# Reading mutations in a minibinder against FlbT

A lone tyrosine, the only aromatic residue of the site, lies among alanines, prolines and other side chains on the flagellum biosynthesis protein FlbT from Rhodospirillales. This protein is the target of a 92-residue helical minibinder.

Target sequence: MPLKITLAPEEKIIVNGAVLANAGHPATLTVLNQAQILRGKDILTEAEATSPATRIYFVLQCLYLFPDRAEDYRRAAEGFLADYAAAAPSGTAIVATIVEQLTAGHIYQALRAARKLLAHEKEILAHVSDPA

Starting binder sequence: DEEEEEEEEKLLAQIRLIFLKLKGKGSPSALLQPSDYLSALSSGEPFSSESFERLKREREEIEKNFSDEEKKLFEKVMRLMEKILRRRERRR

Backbone model:
């Protein structure tokens, strides 16, 4: 089935590593064959990767988008994931899922699983601003 | 008390994740000298009064290259660590 993508004005999409932005009116694109796609809402910038979980997400995003550098990104991701599990044992199951997907070569599934790690980190850190 | 131990584990995870966040932001030279200490705390090494007192003594060097926001975050960590130590003392 062709994938249909509707882009709002100024919405960004990454297709096979190329960054596209809709400079005009809303547009609908049909993706006719297999491509590596990230939509603007799923894109994390390097500047936004300021926490352990966001750094994991960013590196997995890079691994997905830039397979020519996969060895470097994979090694970094494995290190960051080990650090996270050691720091927050309650996230070990989420980390294990991400590692399992990486080992199976399912990089996009690993990236999706990392969104759960973002939520887990946000929940842990939600109480830091005013400790009881 | 299982509830108090669960709360302490959440506080420890908060502390370790914050140290992990800060580990990559300080001066590489400064973090290497006290960084075995921050790395140990971020990796789940046992927390103790001795480690807290050492952090207090080394605070200025650890914070050398932190932004104002990072210094505020480190101050919150110090308060959380103190809270844990007070709770442990009360459980005796």
């Amino acid at each position: 089935m062709p994938l249909k993508i509707t882009l709002a004005p100024e919405e960004k999409i990454i297709v096979n590593g190329a960054v596209l932005a809709n400079a005009g009116h809303p547009a609908t694109l049909t993706v006719l064959n297999q491509a590596q796609i990230l939509r603007g809402k799923d894109i994390l910038t390097e500047a936004e990767a300021t926490s352990p979980a966001t750094r994991i997400y960013f590196v997995l995003q890079c691994l997905y988008l830039f397979p020519d550098r996969a060895e470097d990104y994979r090694r970094a991701a494995e290190g960051f994931l080990a650090d996270y599990a050691a720091a927050a044992p309650s996230g070990t199951a989420i980390v294990a899922t991400i590692v399992e997907q990486l080992t199976a070569g399912h990089i996009y599934q690993a990236l999706r699983a990392a969104r759960k790690l973002l939520a887990h980190e946000k929940e842990i850190l939600a109480h830091v601003s005013d400790p009881a | 008390d299982e509830e108090e131990e669960e709360e302490e584990e959440k506080l420890l995870a908060q502390i370790r994740l914050i140290f992990l966040k800060l580990k990559g932001k300080g001066s590489p030279s400064a973090l290497l000298q006290p960084s075995d200490y921050l790395s140990a705390l971020s990796s789940g090494e046992p927390f103790s009064s001795e480690s807290f007192e050492r952090l207090k003594r080394e605070r200025e060097e650890i914070e050398k290259n932190f932004s104002d926001e990072e210094k505020k975050l480190f101050e919150k960590v110090m308060r959380l660590m103190e809270k844990i130590l007070r709770r442990r003392e009360r459980r005796r």

Every structure and binding outcome here is a computed prediction, with no affinity measurement behind it. Mutations always belong to the binder. Each mutant is built on the running best, initially the starting design, and compared with it.

## R16L + K76R + K83E

Q: In binder helix 1, R16 lies against target A87 and hydrogen-bonds to its backbone. In helix 4, K76 contacts target V128 and S129, while K83 grazes target P131 and A132. What follows from R16L + K76R + K83E?

A: The mutant is predicted to bind worse, and no reliable pose emerges. Leucine cannot supply arginine's side-chain hydrogen bond, which is one possible cause.

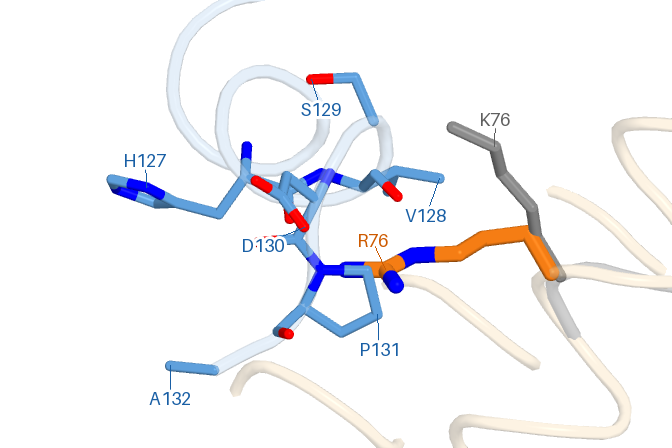
K76R, overlaid on the earlier pose near target V128 and S129, with the old side chain gray, the new one orange and target residues blue. In every panel, a dashed line is a polar contact in that particular model; only those that persist from model to model count as bonds in the text.

## R16I + K21F

Q: Binder R16 hydrogen-bonds to the backbone of target A87, and binder K21 to that of target T50. How does R16I + K21F fare?

A: The modelled interaction gets weaker, with the binder's placement uncertain. Both replacements are nonpolar, so lost hydrogen bonding may be responsible.

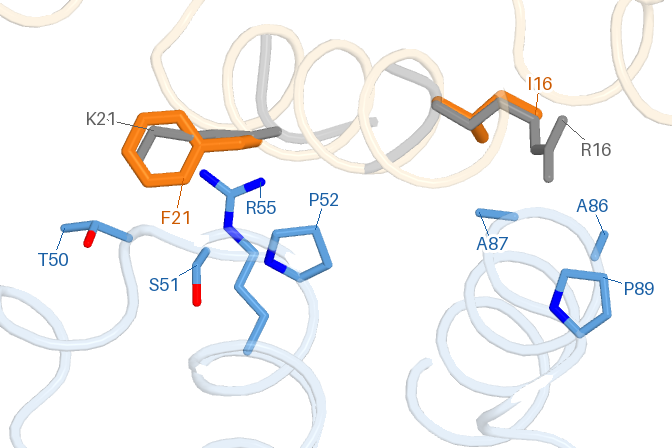
R16I + K21F beside target T50, P52, R55 and A87.

## Q14H + K25A

Q: Binder Q14 meets target I124 and V128, hydrogen-bonding to the I124 backbone. K25, in a binder loop, only brushes target R55. What does Q14H + K25A do?

A: Predicted binding is about the same, and the running best stays. Histidine keeps the hydrogen bond and rests on target L125, suggesting it can stand in for glutamine.

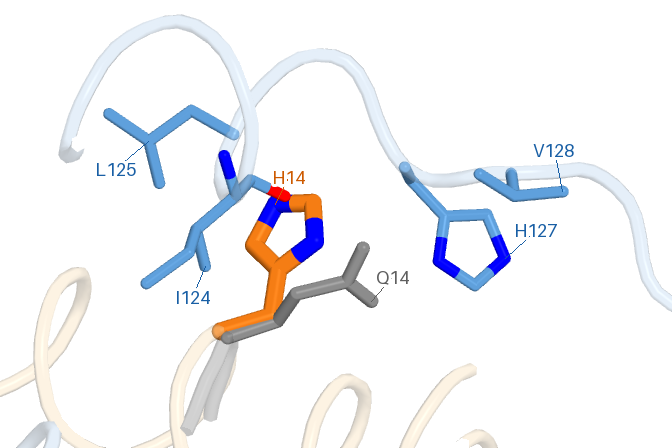
Q14H beside target I124, L125 and V128.

## A13E + K21R

Q: Binder A13 sits against target A88 and I124. K21 hydrogen-bonds to the backbone of target T50 and, through its own backbone, to target R55. What comes of A13E + K21R?

A: This mutant is predicted to bind far better and becomes the running best. E13 adds packing on target P89 and hydrogen-bonds to both backbone and side chain of S90. R21 keeps lysine's bonds and packs along target T50, S51 and P52, though close to the like-charged R55. A carboxylate suits the hydrogen-bond donors of an exposed loop, but either mutation could contribute.

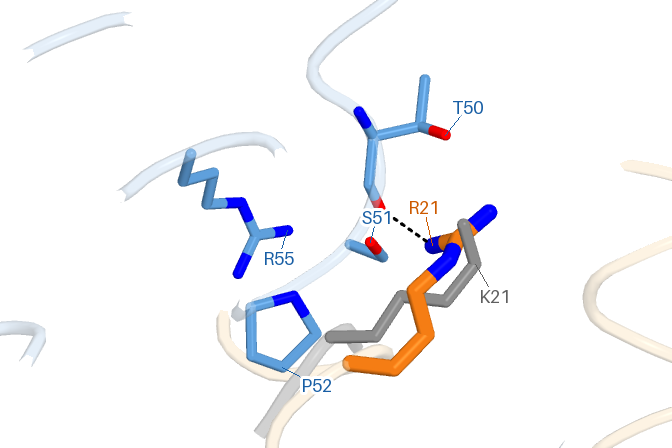
K21R beside target T50, S51, P52 and R55.

## R16A + E69L + K76Y

Q: Binder R16 bonds to target A87, K76 leans on target V128, and E69 in helix 4 has no steady partner. What happens with R16A + E69L + K76Y?

A: Predicted binding is worse, and the pose shifts. A16 and Y76 still touch the same target residues, and L69 finds none. The vanished hydrogen bond to A87 is a plausible cost.

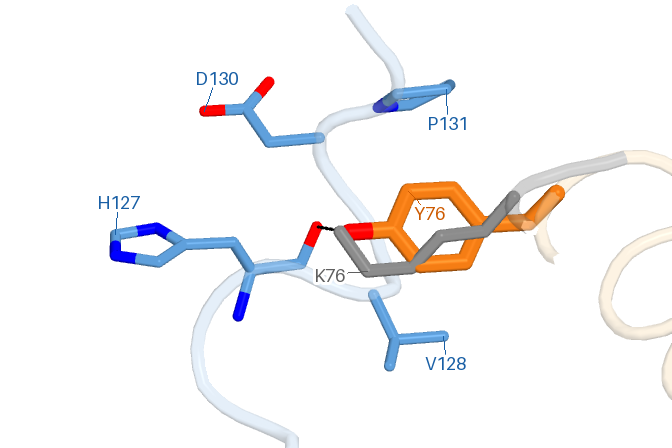
K76Y beside target H127, V128 and P131.

## E13Y + R16L + L17N

Q: Binder E13 and R16 hydrogen-bond to target S90 and A87, while L17 nestles among target P52, Y84, A88 and I124. How does E13Y + R16L + L17N compare?

A: The modelled interaction gets far weaker, without a dependable pose. Removing those bonding groups while placing a polar amide in a hydrophobic patch probably disrupts too much at once.

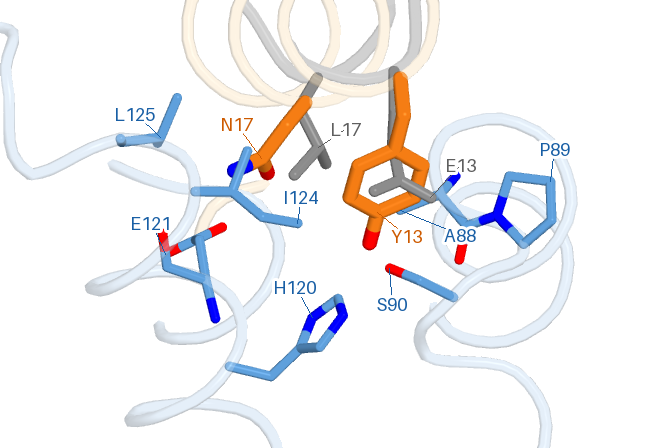
E13Y + L17N, overlaid on the earlier pose near target A88, S90, I124 and L125.

## R21M + K76I

Q: Binder R21 bonds to the backbone of target T50 and lies along S51 and P52. Binder K76 touches target V128. What is the effect of R21M + K76I?

A: The mutant is predicted to bind worse. M21 gives up the T50 bond but reaches target L125, and I76 stays on V128. In this setting, the added nonpolar contact may not repay the lost bond.

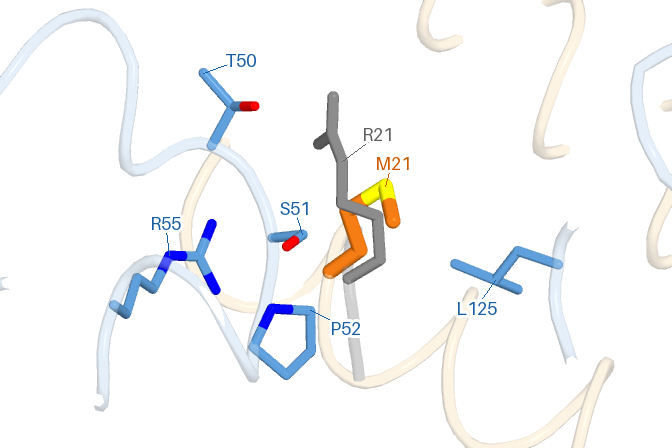
R21M beside target T50, P52, R55 and L125.

## R16K + L20V

Q: Binder R16 bonds to target A87, and L20, one helical turn along, covers target P52 and D83. Where does R16K + L20V lead?

A: It is predicted to bind far worse. K16 touches A87 without the hydrogen bond. V20 keeps P52 and gains a backbone bond to target R55, but loses D83. These conservative swaps both shorten the side chain, so reach may matter.

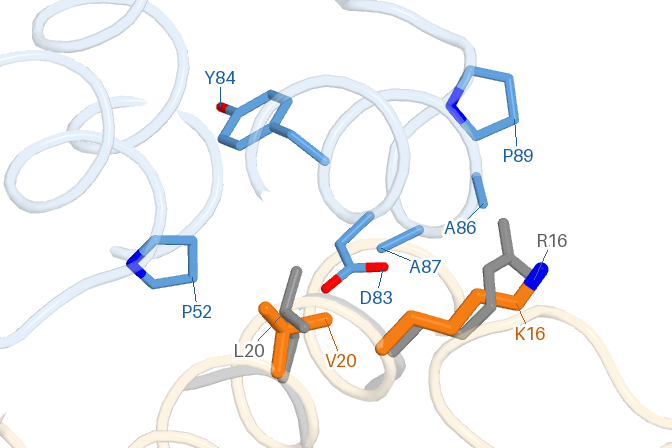
R16K + L20V beside target P52, D83 and A87.

## K10R + K72R + K76I

Q: Binder K10 in helix 1 and K72 in helix 4 make no lasting target contact, while K76 rests on target V128. What about K10R + K72R + K76I?

A: The modelled interaction gets stronger, and all three mutations carry forward. I76 packs against target V128 and S129, R72 skims S129, and R10 remains without a partner. These small contact changes do not clearly explain the gain.

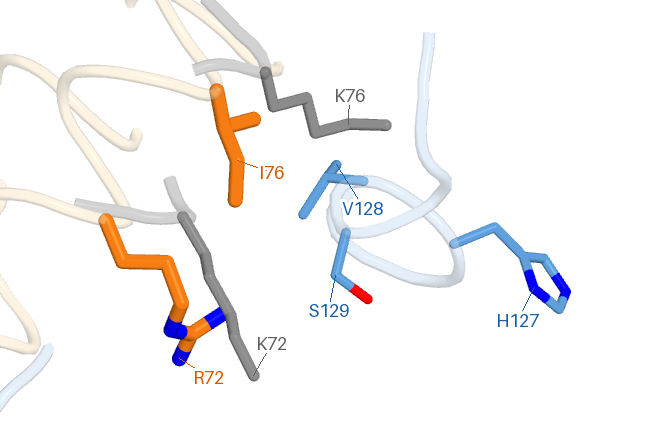
K72R + K76I beside target H127, V128 and S129.

## E9D + R16F

Q: Binder E9, in helix 1, grazes target P89, and R16 bonds to target A87. What does E9D + R16F bring?

A: Worse binding is predicted. D9 loses its light contact, and F16 lies on A87 with no hydrogen bond. A ring probably cannot replace a donor facing the target's backbone.

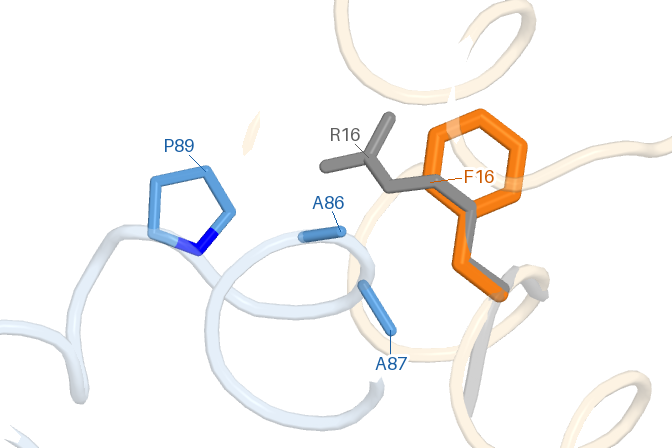
R16F beside target A86, A87 and P89.

## E9K + E13N + Q14V

Q: Binder E9 brushes target P89, E13 bonds to target S90, and Q14 bonds to the backbone of target I124. How does E9K + E13N + Q14V turn out?

A: Predicted binding is far worse, and the model settles on no trustworthy pose. Asparagine is shorter than glutamate and uncharged, while valine has no polar group, so both attachments may be lost.

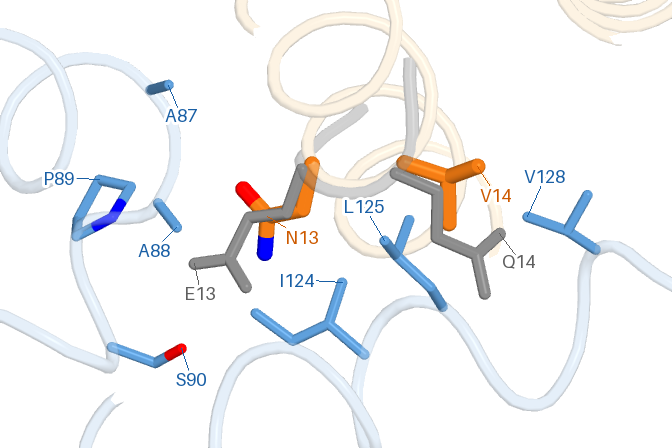
E13N + Q14V beside target P89, S90, I124 and V128.

## L17F + R21M + I76S

Q: Binder L17 contacts target Y84, A88 and I124. R21 hydrogen-bonds to target T50, and I76 packs on target V128 and S129. What results from L17F + R21M + I76S?

A: The mutant is predicted to bind better and takes over as the running best. F17 keeps leucine's partners and adds target P52, E121 and L125. M21 contacts P52 and L125, while S76 makes only glancing contact. Since R21M appeared earlier in a losing mutant, the ring's fuller packing is the likeliest explanation, though it is not tested alone.

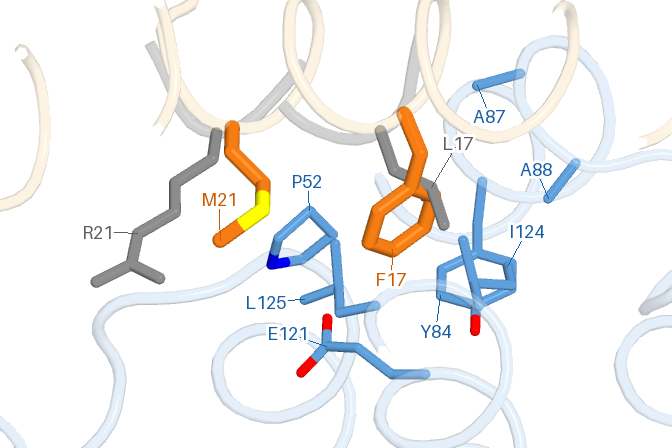
L17F + R21M beside target P52, Y84, I124 and L125.

## R16W + M21W + L38F

Q: Binder R16 bonds to target A87, which L38 in helix 2 also touches. M21 lies on target P52 and L125. What does R16W + M21W + L38F change?

A: The modelled interaction gets weaker. W21 packs broadly and bonds to the backbone of target T50, but W16 scarcely reaches A87 and F38 has no steady contact. Binder K23 also loses a salt bridge to target D83. These losses apparently outweigh the gains.

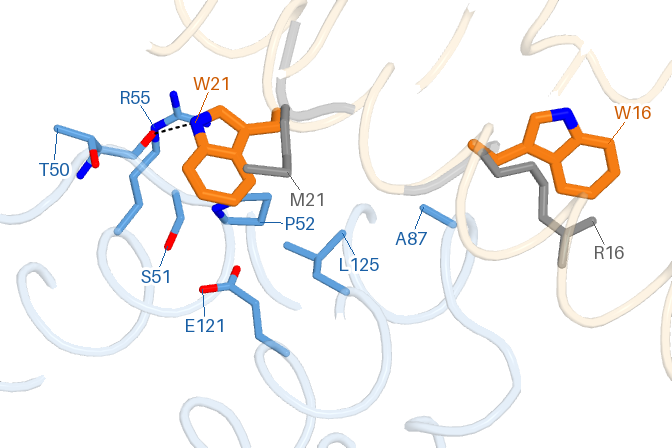
R16W + M21W beside target T50, P52, A87 and L125.

## L20N + S76M

Q: Binder L20 packs against target P52, D83 and A87, while S76 lightly touches target V128 and S129. How does L20N + S76M do?

A: Far worse binding is predicted, with no convincing pose. Position 76 has accommodated quite different residues, so suspicion falls on the polar asparagine replacing leucine's hydrophobic packing.

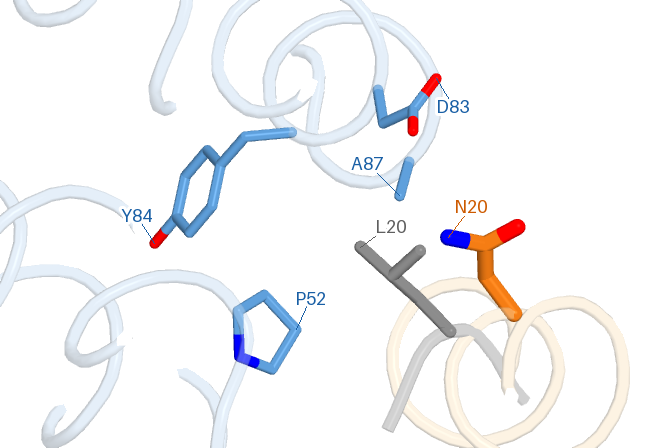
L20N beside target P52, D83, Y84 and A87.

## S42I + S51F

Q: In binder helix 2, S42 just reaches target A86. The binder's S51, in helix 3, has no steady target contact. What follows from S42I + S51F?

A: The mutant is predicted to bind better, making it the running best. I42 now packs on A86, plausibly extending the nonpolar interface. F51 gains no steady partner, although an indirect effect remains possible.

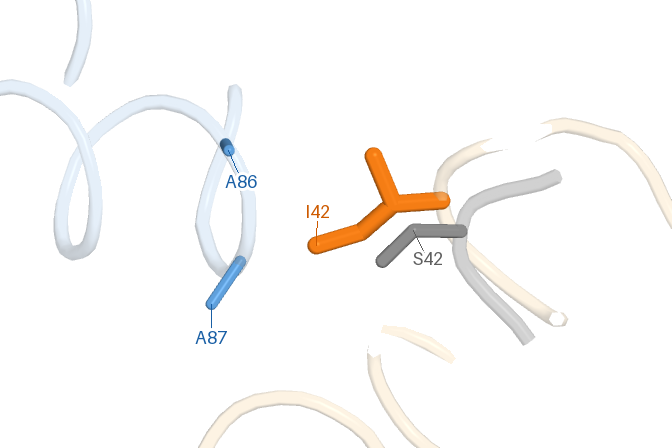
S42I beside target A86 and A87.

## E13A + R16K + M21F

Q: Binder E13 and R16 bond to target S90 and A87, and M21 covers target P52 and L125. What happens with E13A + R16K + M21F?

A: The modelled interaction gets far weaker. A13 and K16 merely graze A87, and binder Q14 loses its hold on target I124. F21 adds contact with target S51, which seems poor compensation for the missing hydrogen bonds.

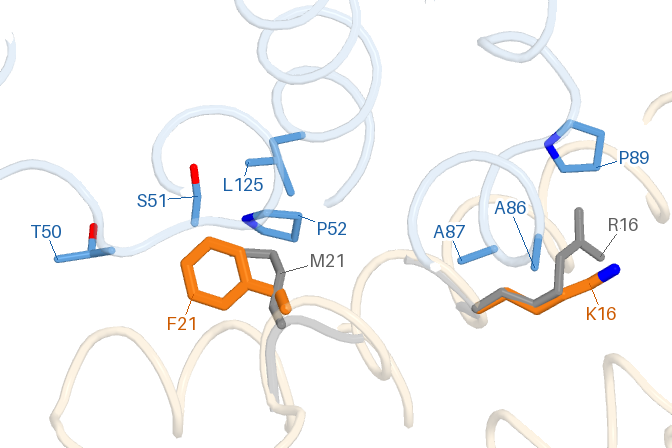
R16K + M21F beside target S51, P52, A87 and L125.

## R16Y + R86Y

Q: Binder R16 bonds to the backbone of target A87, while R86 in helix 4 brushes target A132. What comes of R16Y + R86Y?

A: This mutant is predicted to bind far worse. Y16 hardly meets A87, and Y86 has no lasting contact. Because R86 touched so little, the lost A87 bond is the likelier cause.

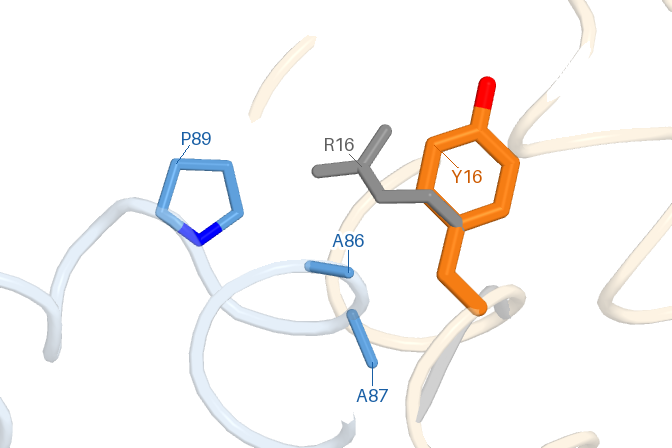
R16Y beside target A86, A87 and P89.

## Q14N + I18L

Q: Binder Q14 packs on target I124 and V128 and bonds to the I124 backbone. I18, a turn along, skims target L125 and V128. How does Q14N + I18L fare?

A: Predicted binding is far worse, and the pose is unresolved. Asparagine keeps the amide but is a carbon shorter and may not reach I124. A contribution from I18L cannot be excluded.

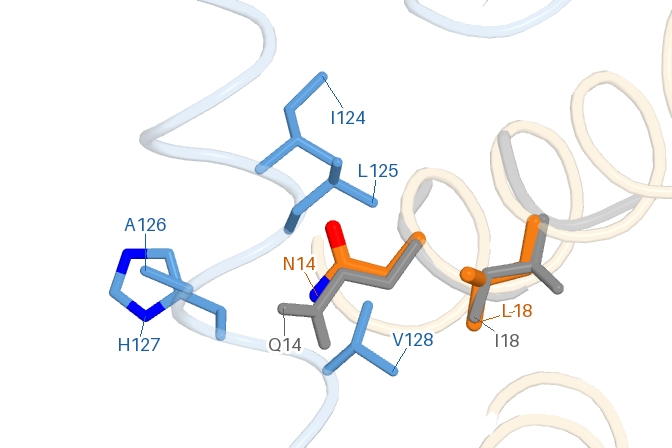
Q14N + I18L beside target I124, L125 and V128.

## K10R + A13E + L17F + K21M + S42I + S51F + K72R + K76S

The best design overall carries these mutations relative to the start. It is predicted to bind far better than the starting design, with a confidently modelled interface.

Final binder sequence: DEEEEEEEERLLEQIRFIFLMLKGKGSPSALLQPSDYLSALISGEPFSSEFFERLKREREEIEKNFSDEEKRLFESVMRLMEKILRRRERRR

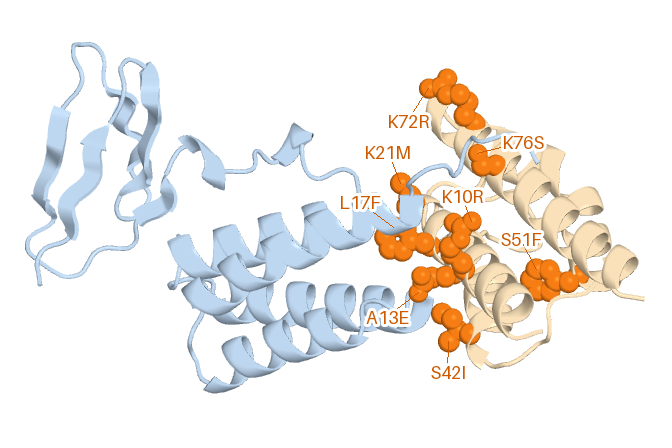
The final complex, with the target pale blue, the binder pale orange and side chains that differ from the start as orange spheres.

## What FlbT wants from a binder

The predictions favor a hydrophobic face on binder helix 1, bordered by hydrogen bonds to the target's backbone. Because mutations always came in groups, individual preferences are inferences.

In the hydrophobic center, they favor phenylalanine at binder position 17 against target P52, Y84, I124 and L125, with leucine at 20 over target P52, D83 and A87. Isoleucine at 42 extends the packing to target A86.

Around it, they favor glutamate at binder position 13 for target S90, arginine at 16 for the backbone of target A87, and glutamine or perhaps histidine at 14 for the backbone of target I124. Binder K23 adds a salt bridge to target D83. Positions 21 and 76 look more adaptable, with results that depend on accompanying mutations.

The predictions argue against polar residues at binder positions 17 and 20, against shortening the side chains at 13, 14 and 20, and against replacing R16: every mutant lacking that arginine, even those with lysine, is predicted to bind worse.